Scientist: The target is an archaeal guanylate kinase, or possibly one domain of it: MKNGKLILIIGPTCSGKTVITNYILHNRKNTSRAVSYTTRSPRDSEKNNIDYHFISSDRFNEMINNDEFIEYENVHGNLYGTTKDSFNLINKGKDVIKIIDYKGALKIISLGIKCTSIFICPKDKDIAIKRIKDRGDNDVISRLKSFDDEMLHKNDFDYLIYNDDSTDINFIINKVIKIIDS

The starting nanobody, numbered sequentially along its chain, is: QVQLQESGGGLVQAGGSLRLSCAASGGTSRRPVMGWFRQAPGKEREFVAASIGVVDLTYYADSVRGRFTISRDNAKNTVYLEMNSLKPEDTAVYYCAAQPAPGRSMFKAESAKFWGQGTQVTVSS

Predicted structure:
Amino acid sequence: MKNGKLILIIGPTCSGKTVITNYILHNRKNTSRAVSYTTRSPRDSEKNNIDYHFISSDRFNEMINNDEFIEYENVHGNLYGTTKDSFNLINKGKDVIKIIDYKGALKIISLGIKCTSIFICPKDKDIAIKRIKDRGDNDVISRLKSFDDEMLHKNDFDYLIYNDDSTDINFIINKVIKIIDS
Amino acid sequence: QVQLQESGGGLVQAGGSLRLSCAASGGTSRRPVMGWFRQAPGKEREFVAASIGVVDLTYYADSVRGRFTISRDNAKNTVYLEMNSLKPEDTAVYYCAAQPAPGRSMFKAESAKFWGQGTQVTVSS
């Protein structure tokens, strides 16, 4: 059986990564999402074991001590991590999509895993500023700094896709599907 | 700095089996990316199999998928290539390879930095 593909979806917060990924998962067979672990509390629209594995800080630290993570980061006071078993379905011929920040993506790429990396972001930072403020997250200043930091890496990956408010979402989805199937 | 020691080559009849091993020493990585390439006379060195190690992923060339199995013993930094249902076209010098740092692909010969001396596998008809 041939291995499945690993697809990394990178980009700053509020760039539409989750929306695009969910559409692909609903409309493409033999594809799953590798869900990250986090100590952050879920937002009202988020579901455990679908958007993240939401766990306590104590459990996350236990997993660190047991060497269960490939990578983990502290982002705005919360921990996020990818486990060593996140990609096991690839050996079983299933495609795996992972939404991840640039630091985690670079770590995964450094392992020598065959993967395709796609950076998704808006062209206009004003759109990102509005989306971050409208989402109601705490610490807007820190999240805008995180946005800027991520944008410095937009050219470090295999593909760059712009997703602005005026962009037809179907065009972006079709482009991503063509990249996955190429 | 990294040294690779191969063993297990030899002569075998078509349909037979052979097991190659490759031990890595001299590196600081506990679970290095390791793989196998082969080169028949007059041909370019081609990818056979790779073990990523850290995430328990394995990759195979299409020509050997289902017949060859790569495995590893992380405690010994050793990889094995179990070759079953051998065919005359599998005749080649088999080379163990290791990447010196994560992030380089084991799927192209030009990307591997460390090589063993090679071990001859000959499959008679």
């Amino acid at each position: 059986m041939k291995n499945g593909k690993l697809i990394l979806i990178i980009g700053p917060t509020c760039s539409g990564k989750t929306v695009i990924t969910n559409y692909i998962l609903h409309n493409r067979k033999n594809t799953s999402r590798a869900v990250s672990y986090t100590t952050r509390s879920p937002r009202d629209s988020e579901k455990n074991n679908i958007d993240y594995h939401f766990i306590s800080s104590d459990r996350f630290n236990e997993m660190i001590n047991n060497d269960e993570f490939i990578e983990y980061e502290n982002v705005h006071g919360n921990l996020y991590g990818t486990t060593k078993d996140s990609f096991n379905l690839i050996n079983k011929g299933k495609d795996v999509i992972k939404i991840i920040d640039y630091k985690g993506a670079l770590k995964i790429i450094s392992l020598g895993i065959k993967c395709t990396s796609i950076f998704i972001c808006p062209k206009d930072k004003d759109i990102a500023i509005k989306r971050i403020k409208d989402r109601g997250d705490n610490d807007v200043i820190s999240r805008l700094k995180s946005f800027d930091d991520e944008m410095l890496h937009k050219n470090d990956f295999d593909y760059l896709i712009y997703n602005d408010d005026s962009t037809d979402i179907n065009f972006i989805i079709n482009k991503v599907i063509k990249i996955i199937d190429s | 700095q990294v040294q690779l020691q191969e063993s297990g080559g030899g002569l075998v009849q078509a349909g037979g089996s052979l097991r190659l091993s490759c031990a890595a020493s001299g590196g600081t990585s506990r679970r290095p990316v390791m793989g196998w390439f082969r080169q028949a006379p007059g041909k370019e060195r081609e990818f056979v199999a790779a073990s990523i190690g850290v995430v328990d992923l394995t990759y195979y060339a299409d020509s050997v998928r289902g017949r060859f199995t790569i495995s590893r013993d992380n405690a010994k930094n050793t990889v094995y290539l179990e070759m079953n249902s051998l065919k005359p076209e599998d005749t080649a010098v088999y080379y163990c390879a290791a990447q010196p740092a994560p992030g380089r692909s084991m799927f192209k010969a030009e990307s591997a930095k460390f090589w063993g001396q090679g071990t001859q596998v000959t499959v008679s008809s």

Colleague: All the structures and outcomes here come from computer prediction, with no experimental check.

Scientist: The first mutant has I52G and V55L in the binder's CDR2, and G103D and R104L in CDR3. What do the original residues touch?

Colleague: V55 packs against the target's I70 and I113, while the other three only graze the target's stretch from I109 to I113. Predicted binding is much weaker, with no reliable pose, so the starting design remains the parent. Four simultaneous changes leave the cause unclear.

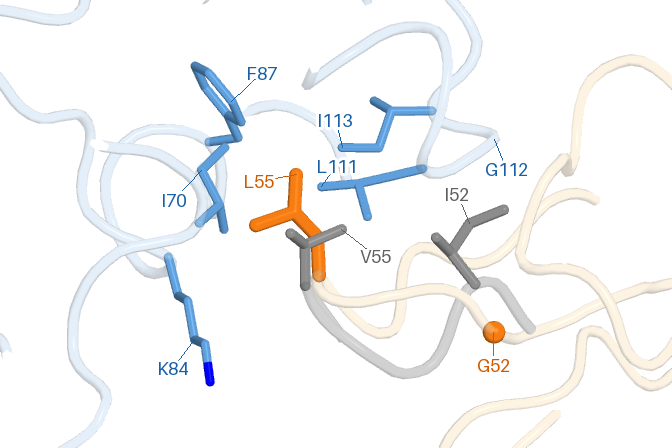
Binder substitutions V55L and I52G near target I70, F87, L111 and I113, with old side chains gray, new ones orange and target residues blue. The close-ups each come from a single predicted structure, whose polar contacts are dashed; only those that persist from model to model count as bonds in the text.

Scientist: What about F107D alone, in CDR3?

Colleague: The binder's F107 lies against the target's K114. The substitution is predicted to strengthen binding, and this mutant becomes the parent. D107 forms a salt bridge with K114, although the binder's Y59 loses contact with the target's N3. A carboxylate can pair with the lysine's positive tip, which probably suits this spot better than a ring resting against it.

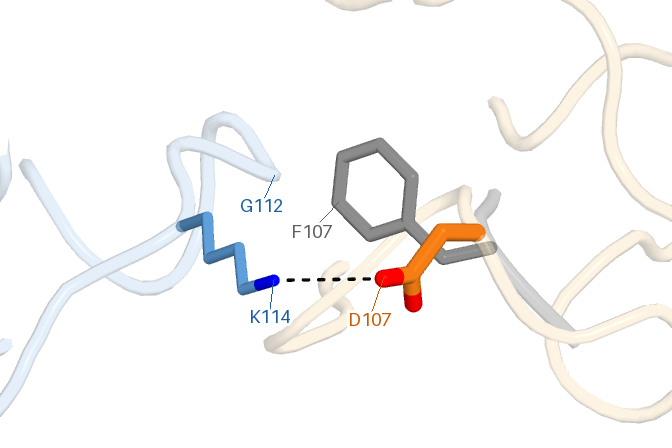
F107D with target G112 and K114.

Scientist: Next come L57Y in CDR2, and A101D and S105G in CDR3.

Colleague: L57 sits on a hydrophobic patch formed by the target's F87, I90 and I113. A101 has no lasting contact, and S105 brushes the target's K114. Together they are predicted to weaken binding sharply, so the parent stays. No dependable pose emerges. Tyrosine may be too large for the patch, but either CDR3 change could be responsible.

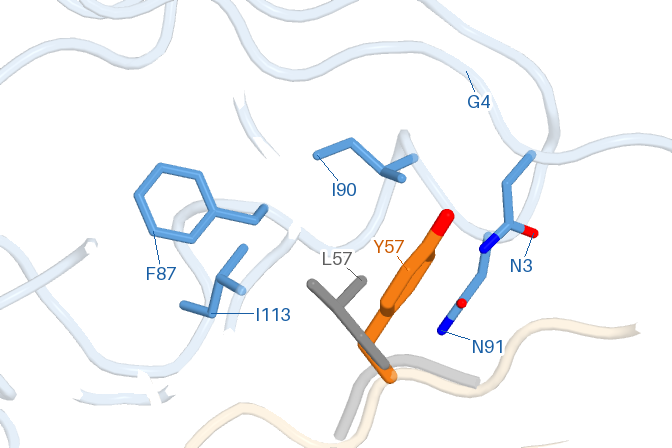
L57Y with target F87, I90, N91 and I113.

Scientist: And L57P with G103T and R104T?

Colleague: L57 covers that same patch, while G103 and R104 lightly touch the target around I109 and G112. Predicted binding is far weaker, and the parent is kept. There is no trustworthy pose to inspect, though proline would restrict the CDR2 backbone and offer less hydrophobic reach than leucine.

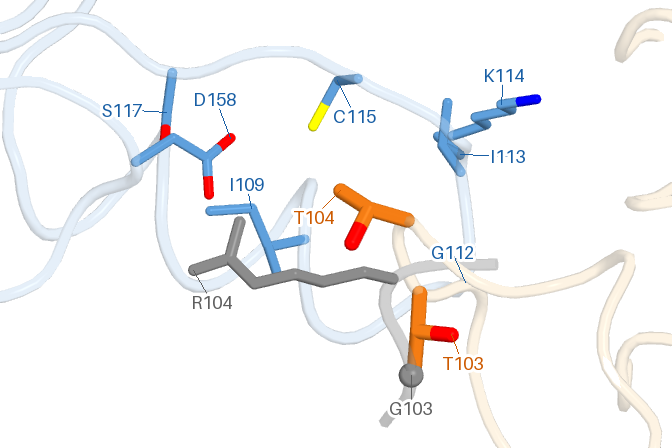
R104T and G103T near target I109, G112, I113 and C115.

Scientist: Suppose CDR2 takes D56H, T58Y and Y59N.

Colleague: D56 has a backbone hydrogen bond to the target's N91, T58 has them to N3 and N91, and Y59 packs against K114. The trio is predicted to weaken binding greatly and is not kept. Its placement is uncertain. Backbone bonds can survive a change of side chain, so I would suspect altered loop shape or lost tyrosine packing.

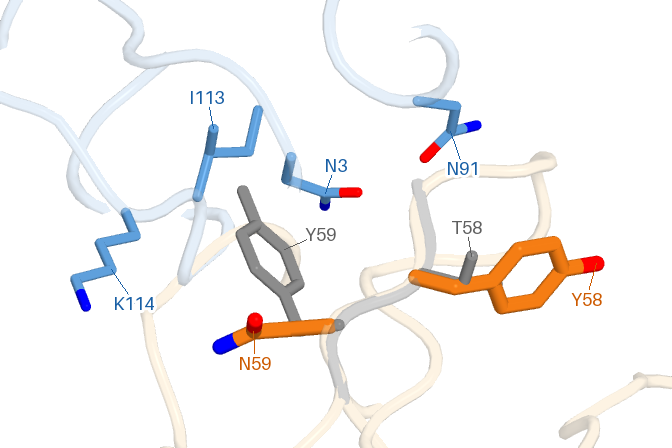
Y59N and T58Y with target N3, N91, I113 and K114.

Scientist: How does CDR2 take I52L, L57R and T58I?

Colleague: I52 skims the target's L111 to I113, L57 rests on the hydrophobic patch, and T58 bonds to the two target asparagines. Predicted binding is much weaker, with no settled pose, and the parent stands. Putting a charged arginine against nonpolar side chains is a plausible cost, though it is not isolated here.

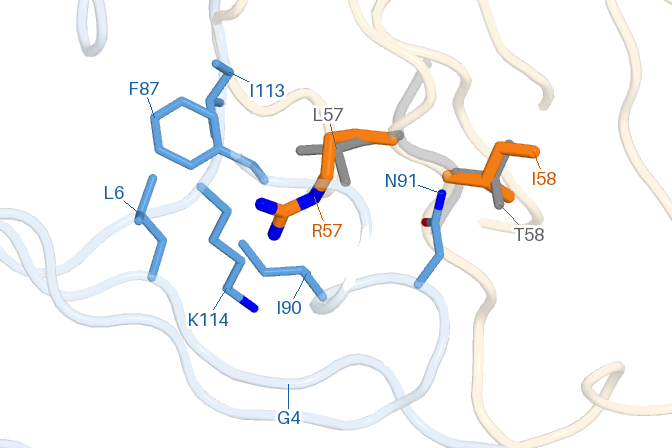
L57R and T58I with target F87, I90, N91 and I113.

Scientist: Then Y59G, with P102G and S105T in CDR3?

Colleague: Y59 packs on the target's K114, P102 packs on its S110, and S105 just reaches K114. This combination is predicted to weaken binding severely, so it is dropped. The binder cannot be placed reliably. Glycine at 59 removes the whole ring that lay against the lysine, which may contribute.

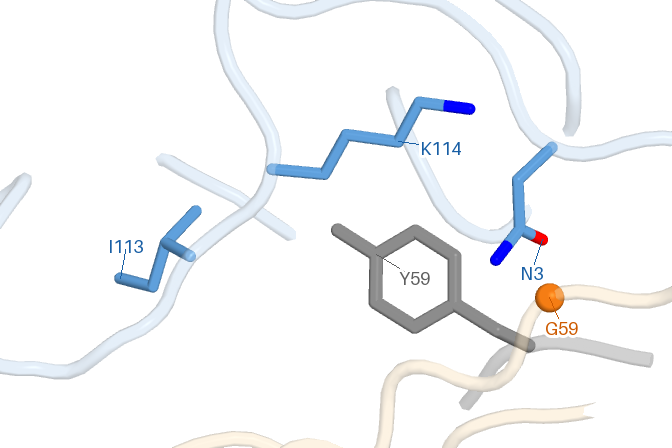
Y59G with target N3, I113 and K114.

Scientist: What happens with I52N, P102G and R104S?

Colleague: I52 has only glancing contact with the target's L111 to I113, P102 rests on S110, and R104 grazes I109 and G112. Predicted binding is stronger, and all three enter the parent. N52 hydrogen-bonds to the target's L111 backbone, G102 makes a backbone-to-backbone bond with S110, and S104 still brushes G112. In CDR1, P32 and V33 now pack on the target's L111 and G112, and R31 is no longer near the like charge of target K84. The binder's L57 does lose contact with I113.

Scientist: Why would that chemistry suit this site?

Colleague: The target's helix gives way to a loop here, where backbone groups are likely to be free for hydrogen bonding. Asparagine can supply a bond that isoleucine's side chain cannot, and glycine has the backbone NH that proline lacks. The credit cannot be divided among the three, however.

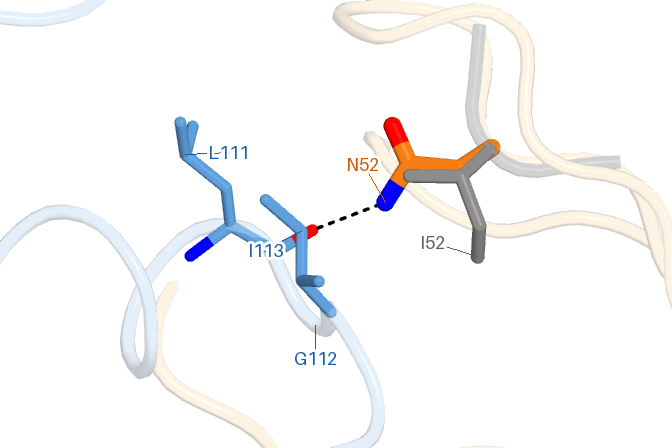
I52N with target L111, G112 and I113.

Scientist: What does S105K do on its own?

Colleague: In this parent, S105 packs against the target's K114. The substitution is predicted to weaken binding markedly, and serine stays. No reliable pose results. A long, positive side chain may be awkward beside the target's lysine with the loop as it stands, but that is only a guess.

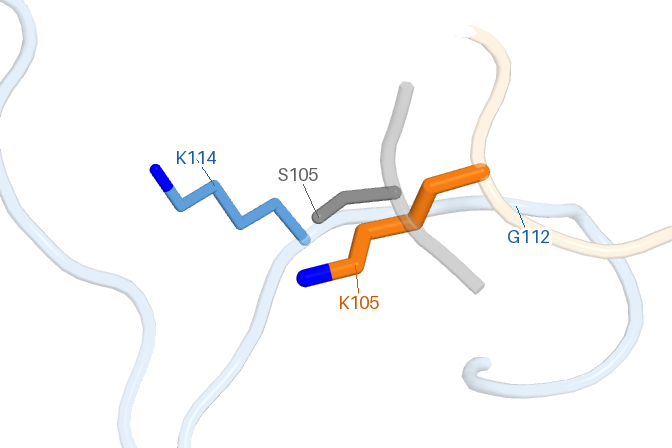
S105K with target G112 and K114.

Scientist: Consider V54W, L57V, T58S and Y59F, all in CDR2.

Colleague: On the target, V54 packs against L111, L57 against F87 and I90, and Y59 against K114, while T58 makes its backbone bonds to N3 and N91. Predicted binding is far weaker, leaving the parent unchanged. With no clear pose, crowding by tryptophan and reduced reach from valine are only two of the possible causes.

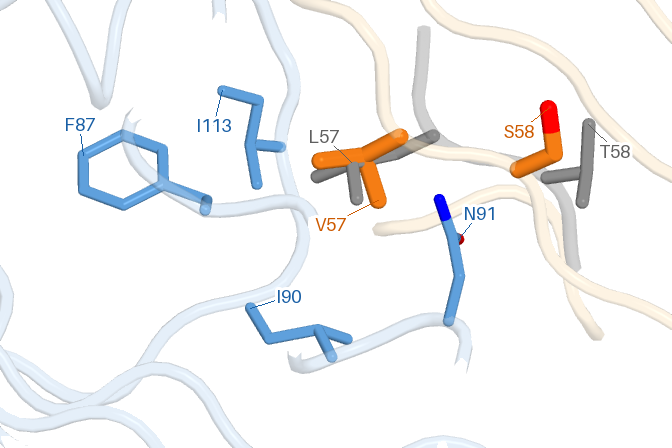
L57V and T58S with target F87, I90, N91 and I113.

Scientist: And Y59F by itself?

Colleague: The tyrosine lies along the target's K114. Even alone, the change is predicted to weaken binding greatly, and it is not carried forward. The pose becomes unreliable. Phenylalanine keeps the ring and lacks only the hydroxyl, so that group seems important, although this parent's packing contact does not explain why.

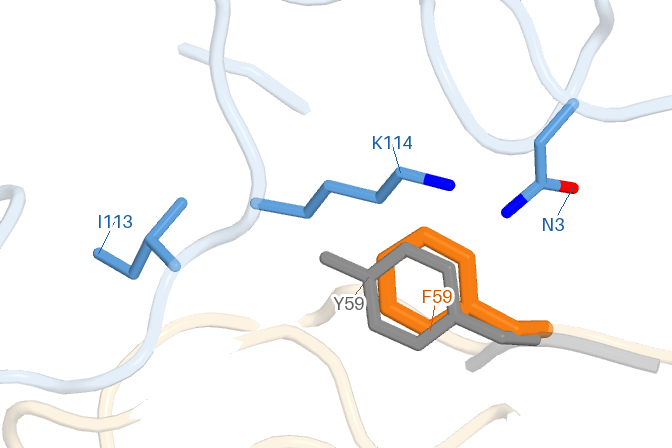
Y59F with target N3, I113 and K114.

Scientist: The next mutant combines D56P in CDR2 with S105K, M106I and A112M in CDR3.

Colleague: D56 has its backbone bond to the target's N91, and S105 packs on K114. The binder's M106 and A112 have no persistent target contact. The set is predicted to strengthen binding, and it becomes the parent. I106 now packs on the target's G112, and N52 gains a bond to that glycine's backbone. P56 only grazes the target's K84, N88 and N91, while K105 and M112 make no stable contact.

Scientist: How does that fit with S105K alone?

Colleague: Its effect appears to depend on its neighbors. The loop may shift so that I106 meets the target while K105 points away. A target glycine, having no side chain, would let isoleucine approach closely. Still, no single substitution can claim the gain.

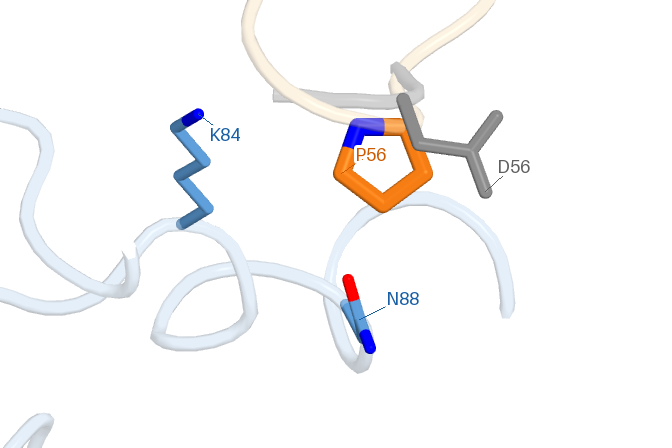
D56P with target K84 and N88.

Scientist: What about P32R in CDR1, with V55S and D107V?

Colleague: P32 packs on the target's L111, V55 on its I70, K84 and I113, and D107 pairs with K114. Predicted binding is much weaker, so the parent holds. No convincing pose is found. Two nonpolar contact residues turn polar and the salt bridge partner disappears, any of which could matter.

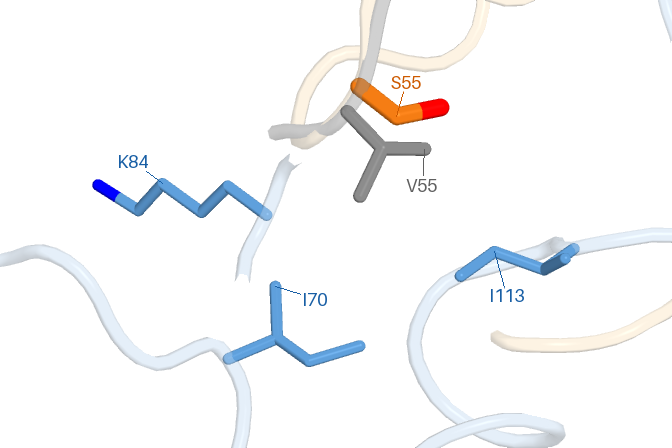
V55S with target I70, K84 and I113.

Scientist: And T58L, S104A and D107L?

Colleague: T58 bonds through backbone to the target's N3 and N91, S104 packs on C115, and D107 holds the salt bridge. These are predicted to weaken binding, and the parent is retained. L58 keeps both bonds, A104 bonds backbone to backbone with the target's C115, and L107 merely packs on K114. The binder's P56 and G103 gain backbone bonds to the target's N91 and I113, G102 switches from S110 to I109, and V55 leaves I70. The new bonds apparently do not offset the losses. The missing salt bridge is a likely cost, consistent with F107D.

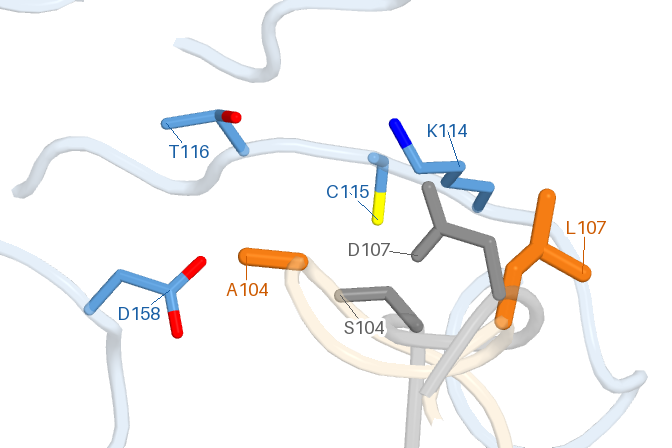
S104A and D107L with target K114, C115 and T116.

Scientist: How about N52R, T58R and A101I?

Colleague: N52 bonds to the target's backbone at L111 and G112, T58 to its N3 and N91, and A101 barely reaches S110. Predicted binding comes out far weaker, and none is adopted. The pose is unresolved. All three side chains grow, and the arginines add positive charge near a lysine-rich surface, so crowding or repulsion is possible.

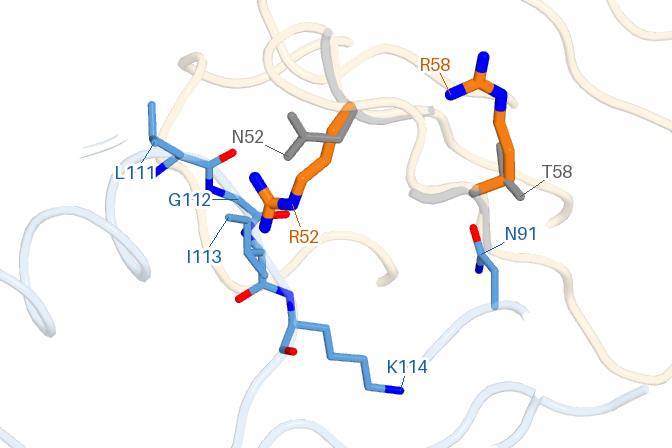
N52R and T58R with target N91, L111, G112 and K114.

Scientist: What does Y59K do alone?

Colleague: In this parent, Y59 both packs on the target's K114 and hydrogen-bonds to its backbone. Lysine is predicted to weaken binding drastically, so tyrosine stays. There is no reliable pose. Together with Y59F, this suggests that the position needs a hydroxyl held in place by a ring.

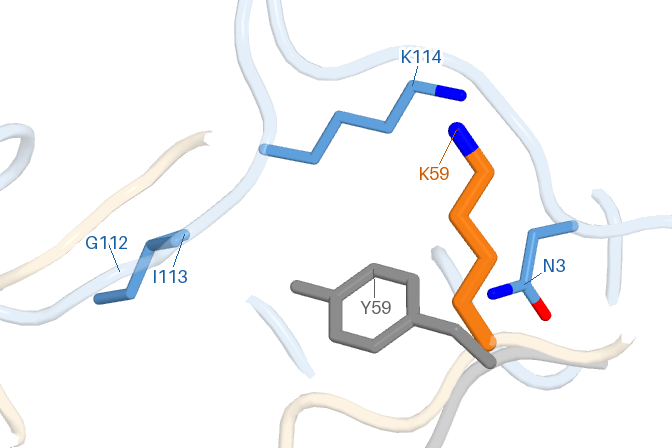
Y59K with target N3, G112, I113 and K114.

Scientist: And A101G, G103S and S104T in CDR3?

Colleague: A101 grazes the target's S110, G103 grazes I109 and G112, and S104 packs on C115. Predicted binding is stronger, and this mutant becomes the parent. T104 packs on the target's I109 as well as C115, while G101 and S103 touch only lightly. G102 adds a backbone bond to I109. However, N52 loses its bond to G112, and the binder's R30 approaches the like charge of target K107. Threonine's extra methyl may improve the fit, but threonine at 104 also appeared in a mutant with much weaker predicted binding, so context probably matters.

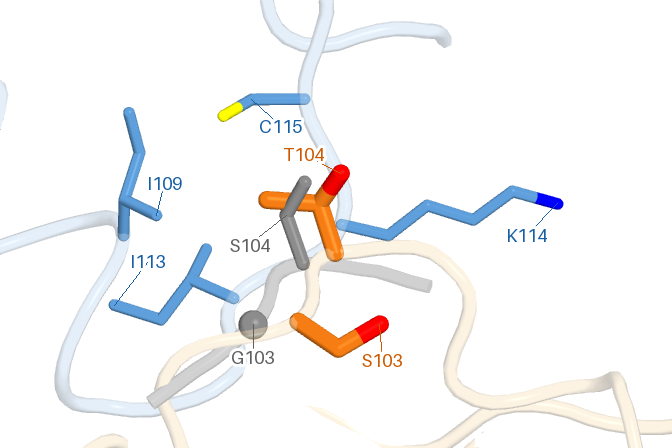
S104T and G103S with target I109, I113, K114 and C115.

Scientist: Which design is best overall?

Colleague: That last mutant, with a confidently modelled interface and much stronger predicted binding than the start. It carries I52N, D56P, A101G, P102G, G103S, R104T, S105K, M106I, F107D and A112M: QVQLQESGGGLVQAGGSLRLSCAASGGTSRRPVMGWFRQAPGKEREFVAASNGVVPLTYYADSVRGRFTISRDNAKNTVYLEMNSLKPEDTAVYYCAAQPGGSTKIDKAESMKFWGQGTQVTVSS

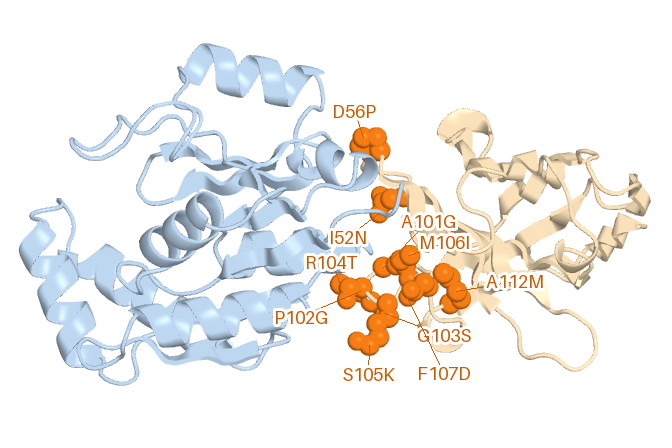
The final complex, with the target pale blue, the binder pale orange and side chains that differ from the start as orange spheres.

Scientist: So what does this target want from a binder?

Colleague: The predictions most clearly favor tyrosine at 59 and aspartate at 107, which engage the target's K114 through packing, a bond to its backbone and a salt bridge. With less certainty, since the substitutions came in groups, they favor asparagine at 52 and glycine at 102 to bond with the target's backbone from I109 to L111. Threonine at 104 and isoleucine at 106 add packing on the target's I109, C115 and G112.

They also favor keeping the binder's P32, V33, V54, V55 and L57 as modest nonpolar side chains against the target's L111, G112, I70, I113 and F87. The backbone bonds at binder position 58 persist too, as do the framework contacts of D62 and R65 with the target's M1 and K2.

The predictions argue against replacing Y59, giving up the charge at 107, or crowding CDR2 with bulky or positive side chains. Lysine at 105 is tolerated only alongside other changes, a reason to judge each substitution with its neighbors.